Client: The target is the ferredoxin subunit of 3-phenylpropionate/cinnamic acid dioxygenase from Betaproteobacteria.

Target sequence: MALHKVCKVGDVPEGGCFRAEVDGMPALAVFHVDQGYFVMNDTCSHGEASLSEGEIEDGQVECPWHNARFCIKTGEALTFPAVEPQKVYRIKLVDDDIMVEE

Starting antibody Fv: VH: QVQLQESGPGLVKPSETLSLTCTVSGFSSNDDWDHWVRQAPGKGLEWLGVIHNDIMERYNTPFTSRLTISVDTSKNQFSLKLSSVTAADTAVYYCARLNPIEGEHWGQGTLVTVSS VL: EIVLTQSPDFQSVTPKEKVTITCRASQSVSNKLHWYQQKPDQSPKLLIKHVSTLESGIPSRFSGSGSGTDFTLTINSLEAEDAATYYCQQSRGARNTFGQGTKLEIK

The predicted pose of the binder on its target:
């Protein structure tokens, strides 16, 4: 599995999200929660909304268009109308670079 | 009640790989933060790295190239492998699990000596 | 890298006295600063998390304060069992780091 640099840790607000563009990949939402960083596809699995623009609470992100909630750490769909999980990526920090496995 | 126990060889030869396992008894979840910390004799604590449920891993800078932390969820275990060891890697190694519900729990530590 | 510098390195103290240990970070750690106690031949024990939140089961004579780069652990009315080495630890950056430790001895 190849590692792709997504962004730097400094790009991601604490308790917040950063939308990253990586060549050859869909847009990614990068979250900084607790002691870690978590990455999922930015486009909500239910629609075309951007999850990086959604509200973050209790380790969950809420889709701004449909109020569907996903677990930030697992991508699990937690509330209707979401039924499909978000794709999450395995993450490795290399120095200050946030890397994902494709 | 959550309990952690380190296991593995107490003696490792220079240039070989130090390998330890932390066995966790009790609760496990999808929100476990599994750390390794070491302490050279007479010295302070040194954080080595963390893995979160086999999804996110971070390592202390000096160890990025030779340290791997892994999880075996079927056995409720997490492991450390440190390659190319030298005498400077002689230390007591601690495992720890942080969990928002169960709190922070530490193993008793295990001394690993790197010597010919 | 965020370096944590504790002061003092060592202190000999009398029971019932107030003890203050400081921790200075080389850059802001927000509220991600924690305090640990370690007695000889034992694993570290979390005392205070997030600057000032006392961990369950820790006596109320322990308290923490500070923000940003300057933090303090206070032991109000020291007891003999508090003889130990104390570490601050930060969890804000890409890497966690510990301070060098402060050893307290009882006179």
């Amino acid at each position: 599995m190849a590692l792709h640099k997504v962004c730097k840790v400094g790009d991601v607000p604490e308790g917040g999200c950063f939308r990253a563009e990586v060549d050859g990949m869909p847009a990614l939402a990068v979250f900084h929660v607790d002691q870690g960083y978590f990455v999922m596809n930015d486009t909500c699995s239910h629609g075309e909304a951007s999850l990086s623009e959604g509200e973050i609470e209790d380790g969950q992100v809420e889709c701004p268009w449909h109020n569907a909630r996903f677990c930030i750490k697992t991508g699990e769909a937690l509330t209707f109308p979401a039924v499909e999980p978000q794709k999450v990526y395995r993450i490795k920090l290399v120095d200050d670079d946030i890397m994902v496995e494709e | 009640q959550v309990q952690l126990q380190e296991s593995g060889p107490g003696l490792v030869k220079p240039s070989e790989t130090l390998s330890l396992t932390c066995t966790v008894s009790g609760f496990s979840s999808n929100d476990d933060w599994d750390h390794w910390v070491r302490q050279a004799p007479g010295k302070g604590l040194e954080w080595l790295g963390v893995i979160h449920n086999d999804i996110m891993e971070r390592y202390n800078t000096p160890f990025t190239s030779r340290l791997t932390i892994s999880v075996d969820t079927s056995k409720n275990q997490f492991s450390l492998k440190l390659s190319s060891v030298t005498a400077a890697d002689t230390a007591v190694y601690y495992c720890a699990r942080l969990n928002p519900i169960e709190g922070e729990h530490w193993g008793q530590g295990t001394l690993v000596t790197v010597s010919s | 890298e965020i370096v944590l510098t504790q002061s003092p390195d060592f202190q000999s103290v009398t029971p019932k006295e107030k003890v203050t240990i400081t921790c200075r970070a080389s850059q802001s750690v927000s509220n991600k600063l924690h305090w640990y106690q370690q007695k000889p031949d034992q694993s570290p024990k979390l005392l205070i998390k997030h600057v000032s939140t006392l961990e369950s089961g820790i006596p109320s004579r322990f308290s923490g304060s500070g923000s940003g780069t300057d933090f303090t652990l206070t032991i109000n009315s020291l007891e003999a069992e508090d003889a130990a080495t104390y570490y601050c630890q930060q969890s804000r950056g890409a890497r966690n780091t510990f301070g060098q430790g402060t050893k307290l001895e009882i006179k």

Consultant: All structures and changes in binding here are computed predictions, with no measurement to confirm them.

Client: With each chain numbered sequentially, H: for heavy, L: for light and target residues unprefixed, what does H:W33Y+H:H52Y+H:L98V do?

Consultant: Predicted affinity increases, and this becomes the baseline. In CDR-H1, H:Trp33 lies against Asp34, Gln35, Gly36 and Phe38. Tyrosine covers only the first two but adds hydrogen bonds to Asp34 and Lys73. H:Tyr52 keeps histidine's contacts with Phe38 and Lys73, while H:Val98 in CDR-H3 meets Gln35, which leucine only grazes. No single mutation can take the credit.

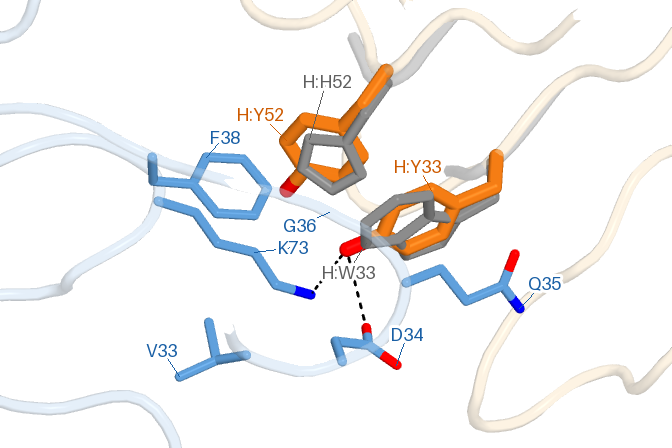
H:W33Y and H:H52Y near Asp34, Phe38 and Lys73, with old side chains gray, new ones orange and target residues blue. Only one of the repeated predictions is pictured each time, with dashes for its possible hydrogen bonds; the text follows the consensus of the predictions, so the two can differ.

Client: What about H:Y33W+H:M56L+H:V98L?

Consultant: It ranks worse, so the baseline stays. Tryptophan gives up tyrosine's hydrogen bonds, and both H:Leu98 and H:His35 lose hold of Gln35. In CDR-H2, H:Leu56 trades methionine's contact with Gly36 for Tyr37 and Phe38. A looser fit around Asp34 and Gln35 may be the cost.

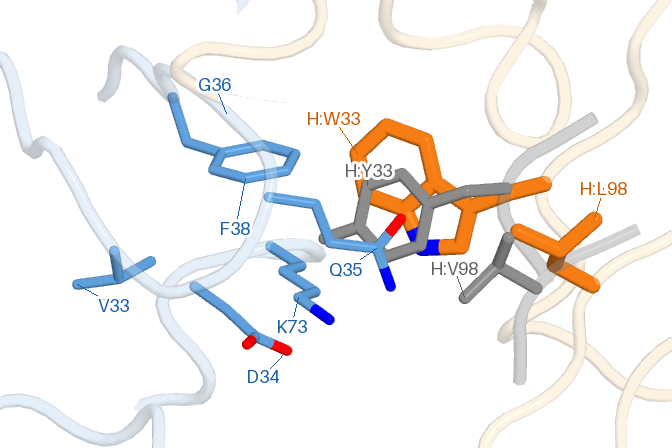
H:Y33W and H:V98L beside Asp34, Gln35 and Phe38.

Client: How does H:D31E+H:Y33L+H:I55Y fare?

Consultant: It is strongly disfavored by the calculation, with no reliable placement on the target. In the baseline, H:Asp31 pairs with Lys73, H:Tyr33 bonds to Asp34 and Lys73, and H:Ile55 bonds to Ile91 backbone to backbone. Leucine cannot replace tyrosine's hydrogen bonds, but any of these mutations could contribute.

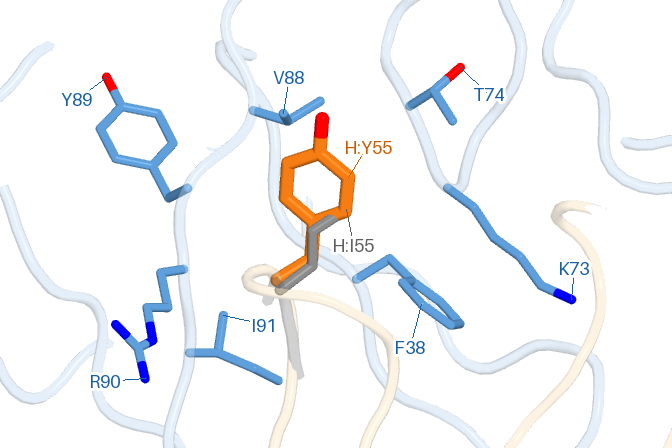
H:I55Y near Phe38, Arg90 and Ile91.

Client: And H:Y33W+H:Y52F+H:M56L?

Consultant: This ranks far worse. The original residues together cover Asp34 through Gly36, Phe38, Lys73 and Ile91. Each swap looks conservative, yet the combination yields no trustworthy bound model, so its contacts cannot be compared.

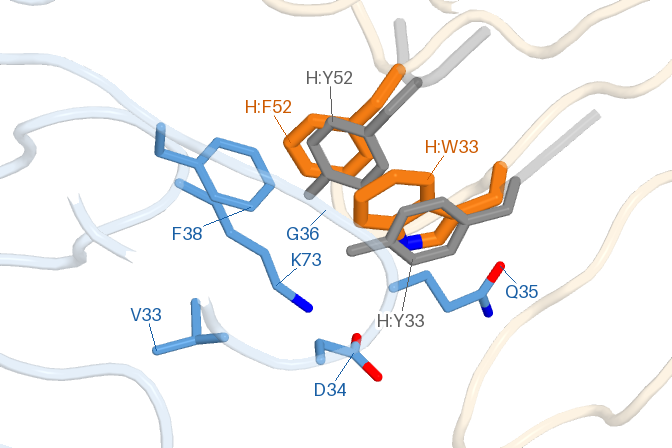
H:Y33W and H:Y52F with Asp34, Phe38 and Lys73.

Client: What happens with H:Y33E+H:D54E+L:A94V?

Consultant: Predicted affinity decreases sharply. H:Glu33 loses tyrosine's hydrogen bonds and only brushes Gln35, while H:Glu54 loses aspartate's bonds to Arg90. In CDR-L3, L:Val94 keeps alanine's contact with Val9 and adds Leu93. Replacing a ring with a negative charge near Asp34 is a plausible liability.

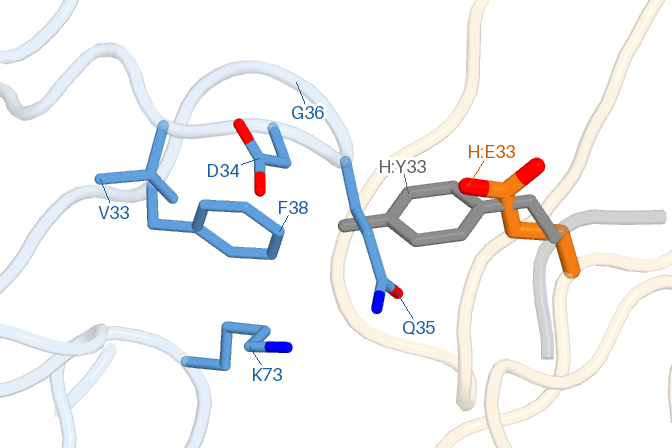
H:Y33E near Asp34, Gln35 and Lys73.

Client: Where does H:M56L+L:K32H+L:A94G land?

Consultant: It ranks far worse, and its position on the target is uncertain. The baseline has H:Met56 against Gly36 and Ile91, L:Lys32 of CDR-L1 in a salt bridge with Glu14, and L:Ala94 against Val9. Histidine is mostly uncharged and glycine lacks a side chain, so several contacts may suffer at once.

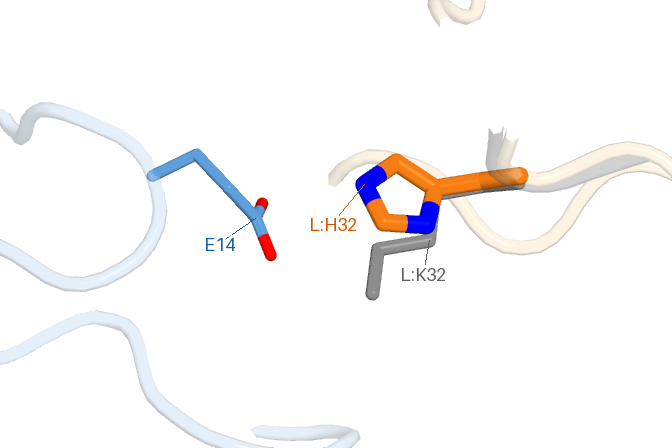
L:K32H beside Glu14, with the variant overlaid on the baseline's pose.

Client: What does L:R92T do alone?

Consultant: The variant is predicted to bind more tightly and becomes the baseline. This CDR-L3 arginine pairs with Glu14 in the starting design, but by now it only skims Glu14, His32 and Tyr37. Threonine likewise skims Glu14 and His32, so the contacts do not explain the gain.

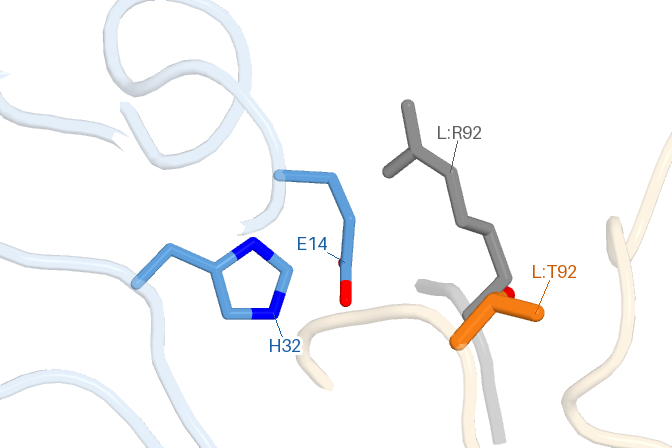
L:R92T with Glu14 and His32.

Client: And H:Y52F by itself?

Consultant: Predicted affinity is about unchanged, and tyrosine stays. Either ring in this CDR-H2 position rests against Phe38 and Lys73, which suggests that the hydroxyl adds little.

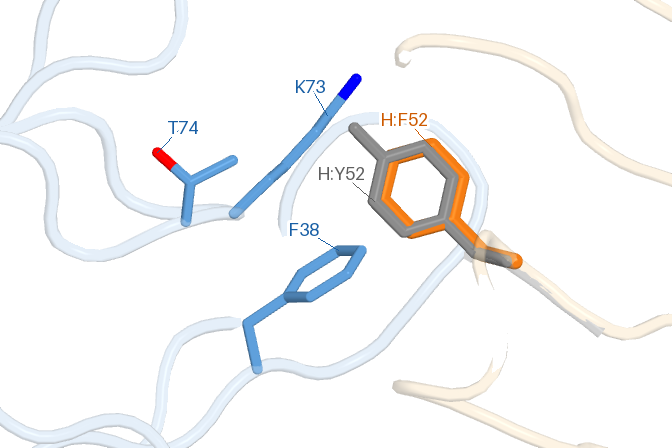
H:Y52F beside Phe38, Lys73 and Thr74.

Client: How about H:Y52T+H:I55V+H:Y59W?

Consultant: It is predicted to bind much more weakly. H:Thr52 keeps Phe38 but loses Lys73. H:Val55 retains the backbone bond to Ile91 and adds Phe38, while H:Trp59 adds Leu93 to tyrosine's contact with Lys92. Losing the ring at H:52 may outweigh those additions, though this round does not isolate it.

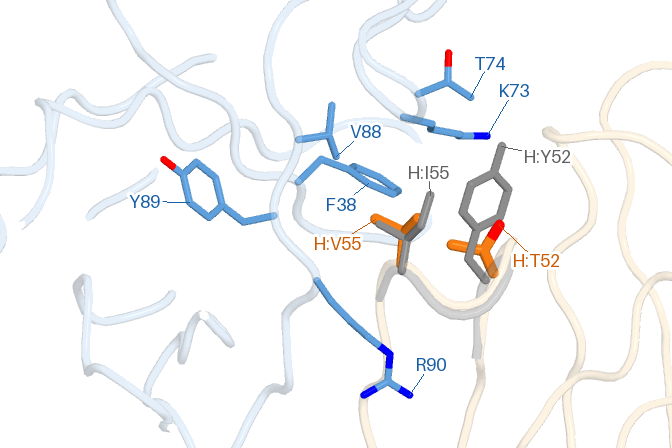
H:I55V and H:Y52T near Phe38, Lys73 and Arg90.

Client: What comes of H:S28T+H:M56L+L:S91D?

Consultant: The calculation strongly disfavors it. Neither residue at H:28 holds a steady contact. H:Leu56 loses the Phe38 contact that methionine makes in this baseline, and the salt bridge from H:Asp54 to Arg90 disappears. L:Asp91 grazes Gln35 where serine has no lasting partner, perhaps bringing an unpaired charge into the interface.

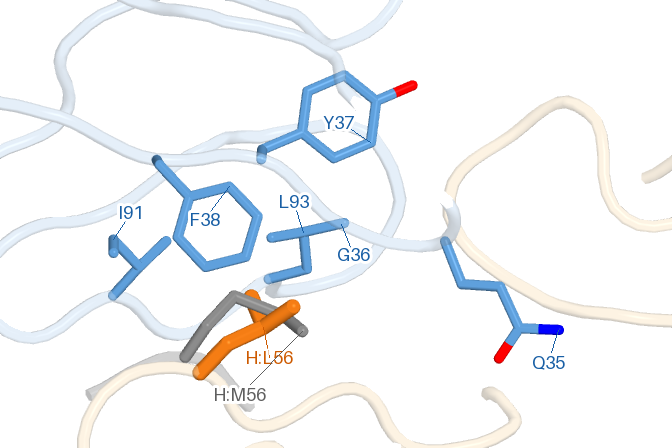
H:M56L among Gly36, Phe38 and Ile91.

Client: And H:S28T+H:Y33F+H:M56L?

Consultant: Predicted affinity decreases greatly. H:Phe33 keeps the ring's packing and adds Lys73, but cannot hydrogen-bond to Asp34. H:Thr28 stays unengaged, and H:Leu56 keeps methionine's partners. Elsewhere, H:Asp54 loses its salt bridge and H:Tyr59 leaves Lys92. The missing hydroxyl may matter, but H:M56L also recurs in losing variants, so branched leucine may fit less well than flexible methionine.

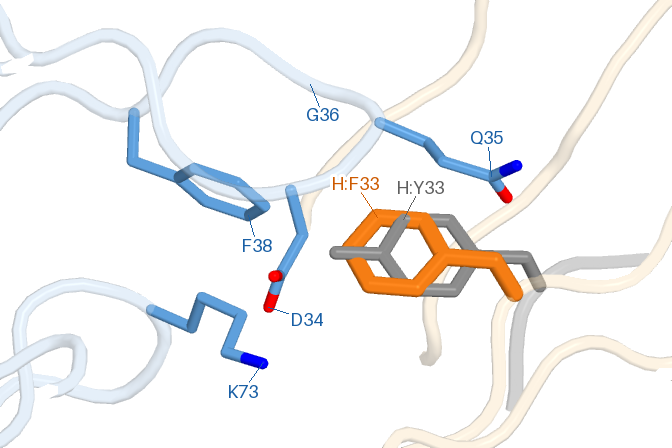
H:Y33F with Asp34, Gln35, Phe38 and Lys73.

Client: What is the effect of H:R58K?

Consultant: It ranks about the same, leaving the baseline in place. Like arginine, lysine at this CDR-H2 site bonds to the Gln35 backbone and lies along Leu93. Both offer a long stem with a donor at the tip. The bond from H:His35 to Gln35 disappears without apparent cost.

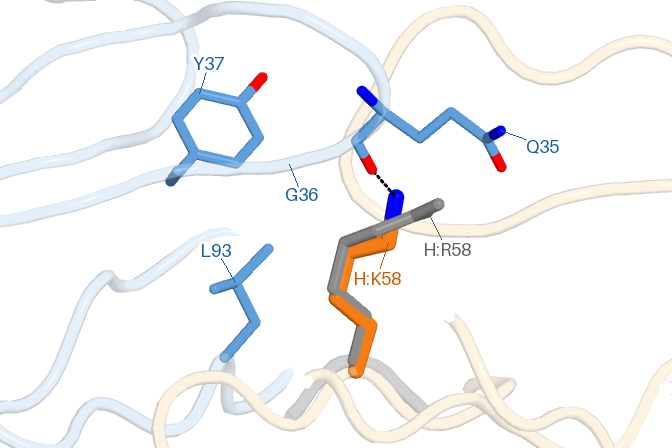
H:R58K near Gln35 and Leu93.

Client: And of H:D54S?

Consultant: Predicted affinity holds roughly steady, and aspartate is retained. Serine preserves the backbone hydrogen bond with Arg90 but gives up the salt bridge. That charge pair seems dispensable, possibly because H:Glu57 also pairs with Arg90.

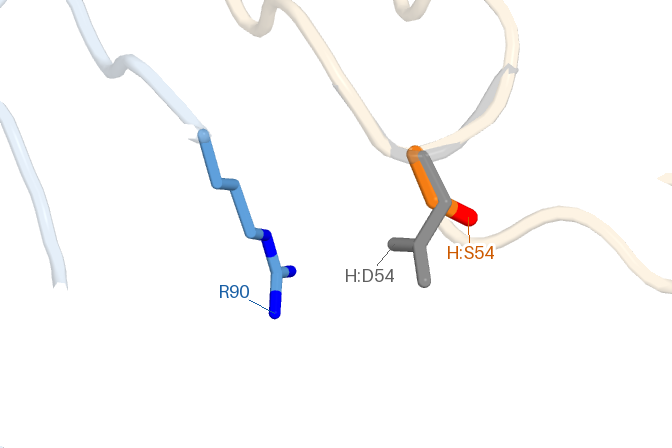
H:D54S beside Arg90.

Client: How does H:Y33N+H:E57D+L:A94F compare?

Consultant: It ranks far worse, with no dependable model of the complex. Asparagine removes the ring that covers Asp34, Gln35 and Phe38. Aspartate shortens the side chain reaching Arg90, and phenylalanine adds bulk where L:Ala94 lightly meets Val9, Tyr37 and Leu93. Any of these could disturb the fit.

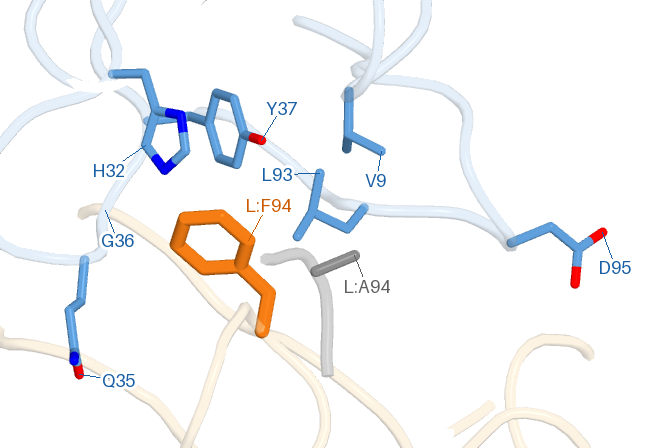
L:A94F among Val9, Tyr37 and Leu93.

Client: What about H:Y33W+H:R58K+H:V98N?

Consultant: It is favored by the calculation, and all three mutations enter the baseline. H:Trp33 keeps tyrosine's packing and its hydrogen bond to Asp34, and also covers Gly36. H:Lys58 preserves arginine's contacts. H:Asn98 lacks valine's contact with Gln35, which also loses H:His35 but gains L:Ser91 and L:Asn96. Since H:R58K alone is neutral, the gain may come from the other two reshaping this patch. Tryptophan's value appears to depend on the accompanying residues.

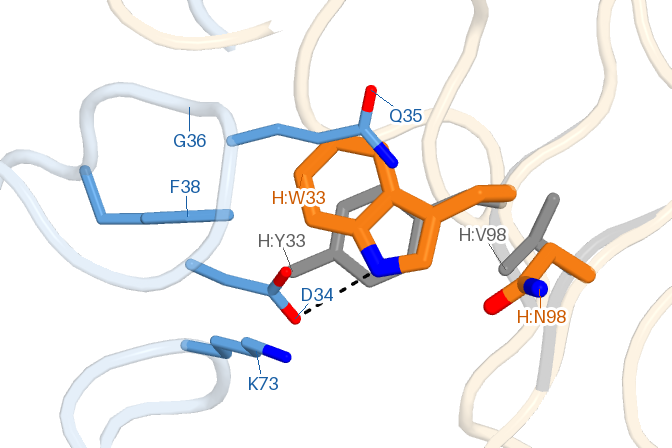
H:Y33W and H:V98N near Asp34, Gln35 and Gly36.

Client: What does H:W33Y+H:D54W+H:K58Y give?

Consultant: This variant is predicted to bind more weakly. H:Tyr33 gains a bond to Lys73 but uncovers Gly36 and Phe38. H:Trp54 loses the Arg90 salt bridge, and H:Tyr58 bonds to the backbone of Asp95 instead of Gln35. Because serine at H:54 is tolerated, the lost salt bridge alone is an unlikely explanation, and reduced coverage around Gln35 and Phe38 may matter more.

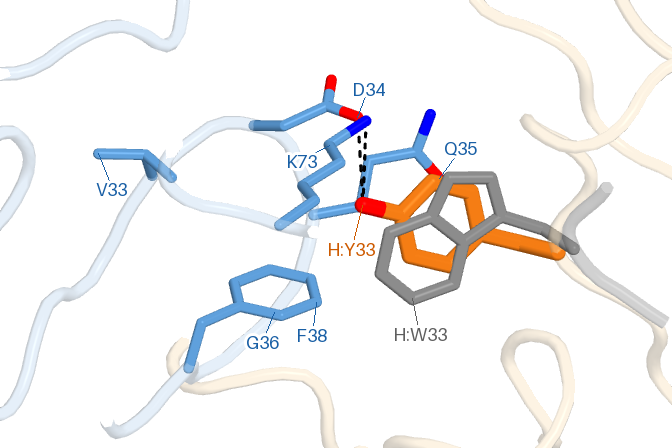
H:W33Y with Asp34, Gly36, Phe38 and Lys73.

Client: And H:W33S+H:I55W+L:S91M?

Consultant: It is heavily disfavored by the calculation, and no convincing bound arrangement emerges. Serine removes the broad ring over Asp34 and its neighbors. Larger residues replace H:Ile55 against Phe38 and L:Ser91 against Gln35, so a gap and crowding are both possible.

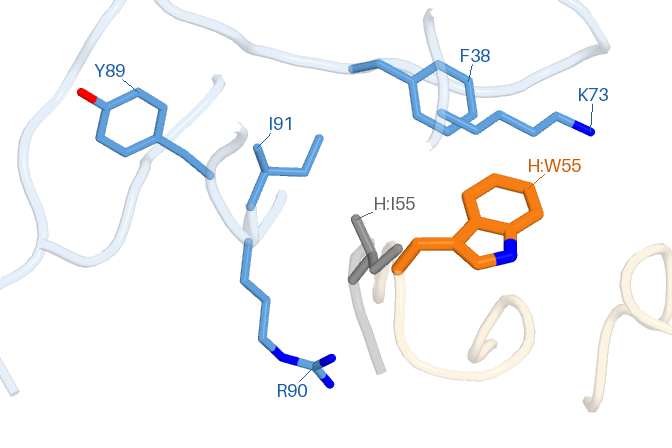
H:I55W near Phe38, Tyr89 and Ile91.

Client: How does L:K32Q fare?

Consultant: It ranks about level, so lysine remains. Glutamine gives up the Glu14 salt bridge and the bond to Asp34's backbone, merely brushing Asp34 and Gln35. A new hydrogen bond from L:Thr92 to Glu14 may compensate.

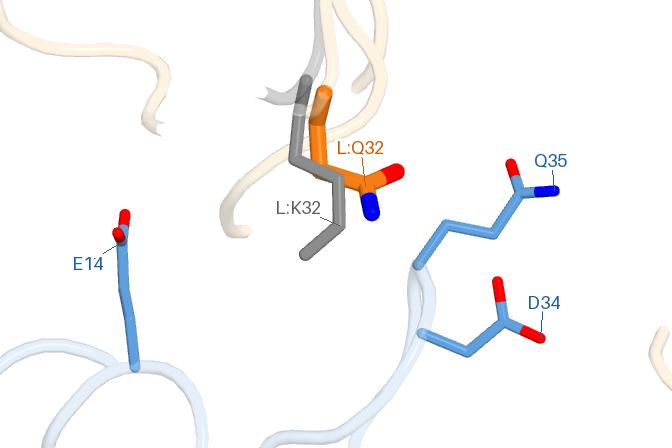
L:K32Q beside Glu14, Asp34 and Gln35.

Client: Which design is best overall?

Consultant: The one carrying H:H52Y+H:R58K+H:L98N+L:R92T relative to the start. It ranks far better than the starting design, and its interface is modelled with confidence.

Its sequence: VH: QVQLQESGPGLVKPSETLSLTCTVSGFSSNDDWDHWVRQAPGKGLEWLGVIYNDIMEKYNTPFTSRLTISVDTSKNQFSLKLSSVTAADTAVYYCARNNPIEGEHWGQGTLVTVSS VL: EIVLTQSPDFQSVTPKEKVTITCRASQSVSNKLHWYQQKPDQSPKLLIKHVSTLESGIPSRFSGSGSGTDFTLTINSLEAEDAATYYCQQSTGARNTFGQGTKLEIK

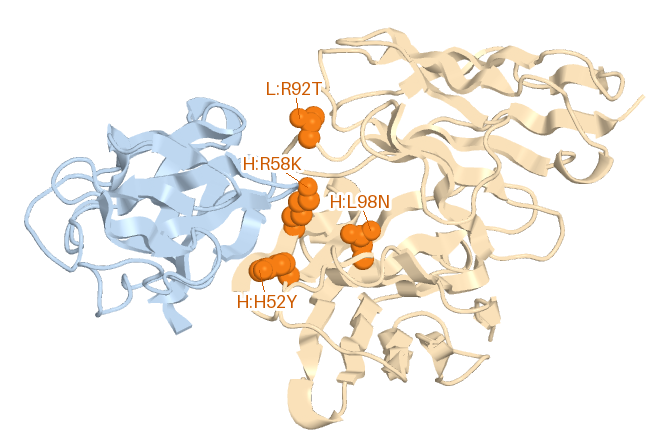
The whole final complex, with the target pale blue, the binder pale orange and side chains that differ from the start as orange spheres.

Client: What does this target want from a binder?

Consultant: The predictions favor an aromatic hydrogen-bond donor at H:33, tryptophan or tyrosine depending on context, that bonds to Asp34 and covers Gln35. They also favor a ring at H:52 against Phe38 and Lys73, with or without a hydroxyl, and methionine at H:56 over Gly36, Phe38 and Ile91. H:Ile55 and H:Glu57 pair their backbones with the target strand at Ile91 and Leu93, while lysine or arginine at H:58 reaches Gln35's backbone.

On the light chain, the favored design has small residues at L:91 and L:94, and threonine rather than arginine at L:92. The salt bridges from H:Asp54 and L:Lys32 each appear replaceable. Those from H:Asp31 to Lys73, H:Glu57 to Arg90 and L:Arg95 to Asp96 persist, but are not tested alone.

The calculation disfavors variants with a nonaromatic residue at H:33, threonine at H:52, a bulky ring at H:55, leucine at H:56, or larger side chains at L:91 or L:94. These warnings all come from combined mutations, so each one's share remains an inference.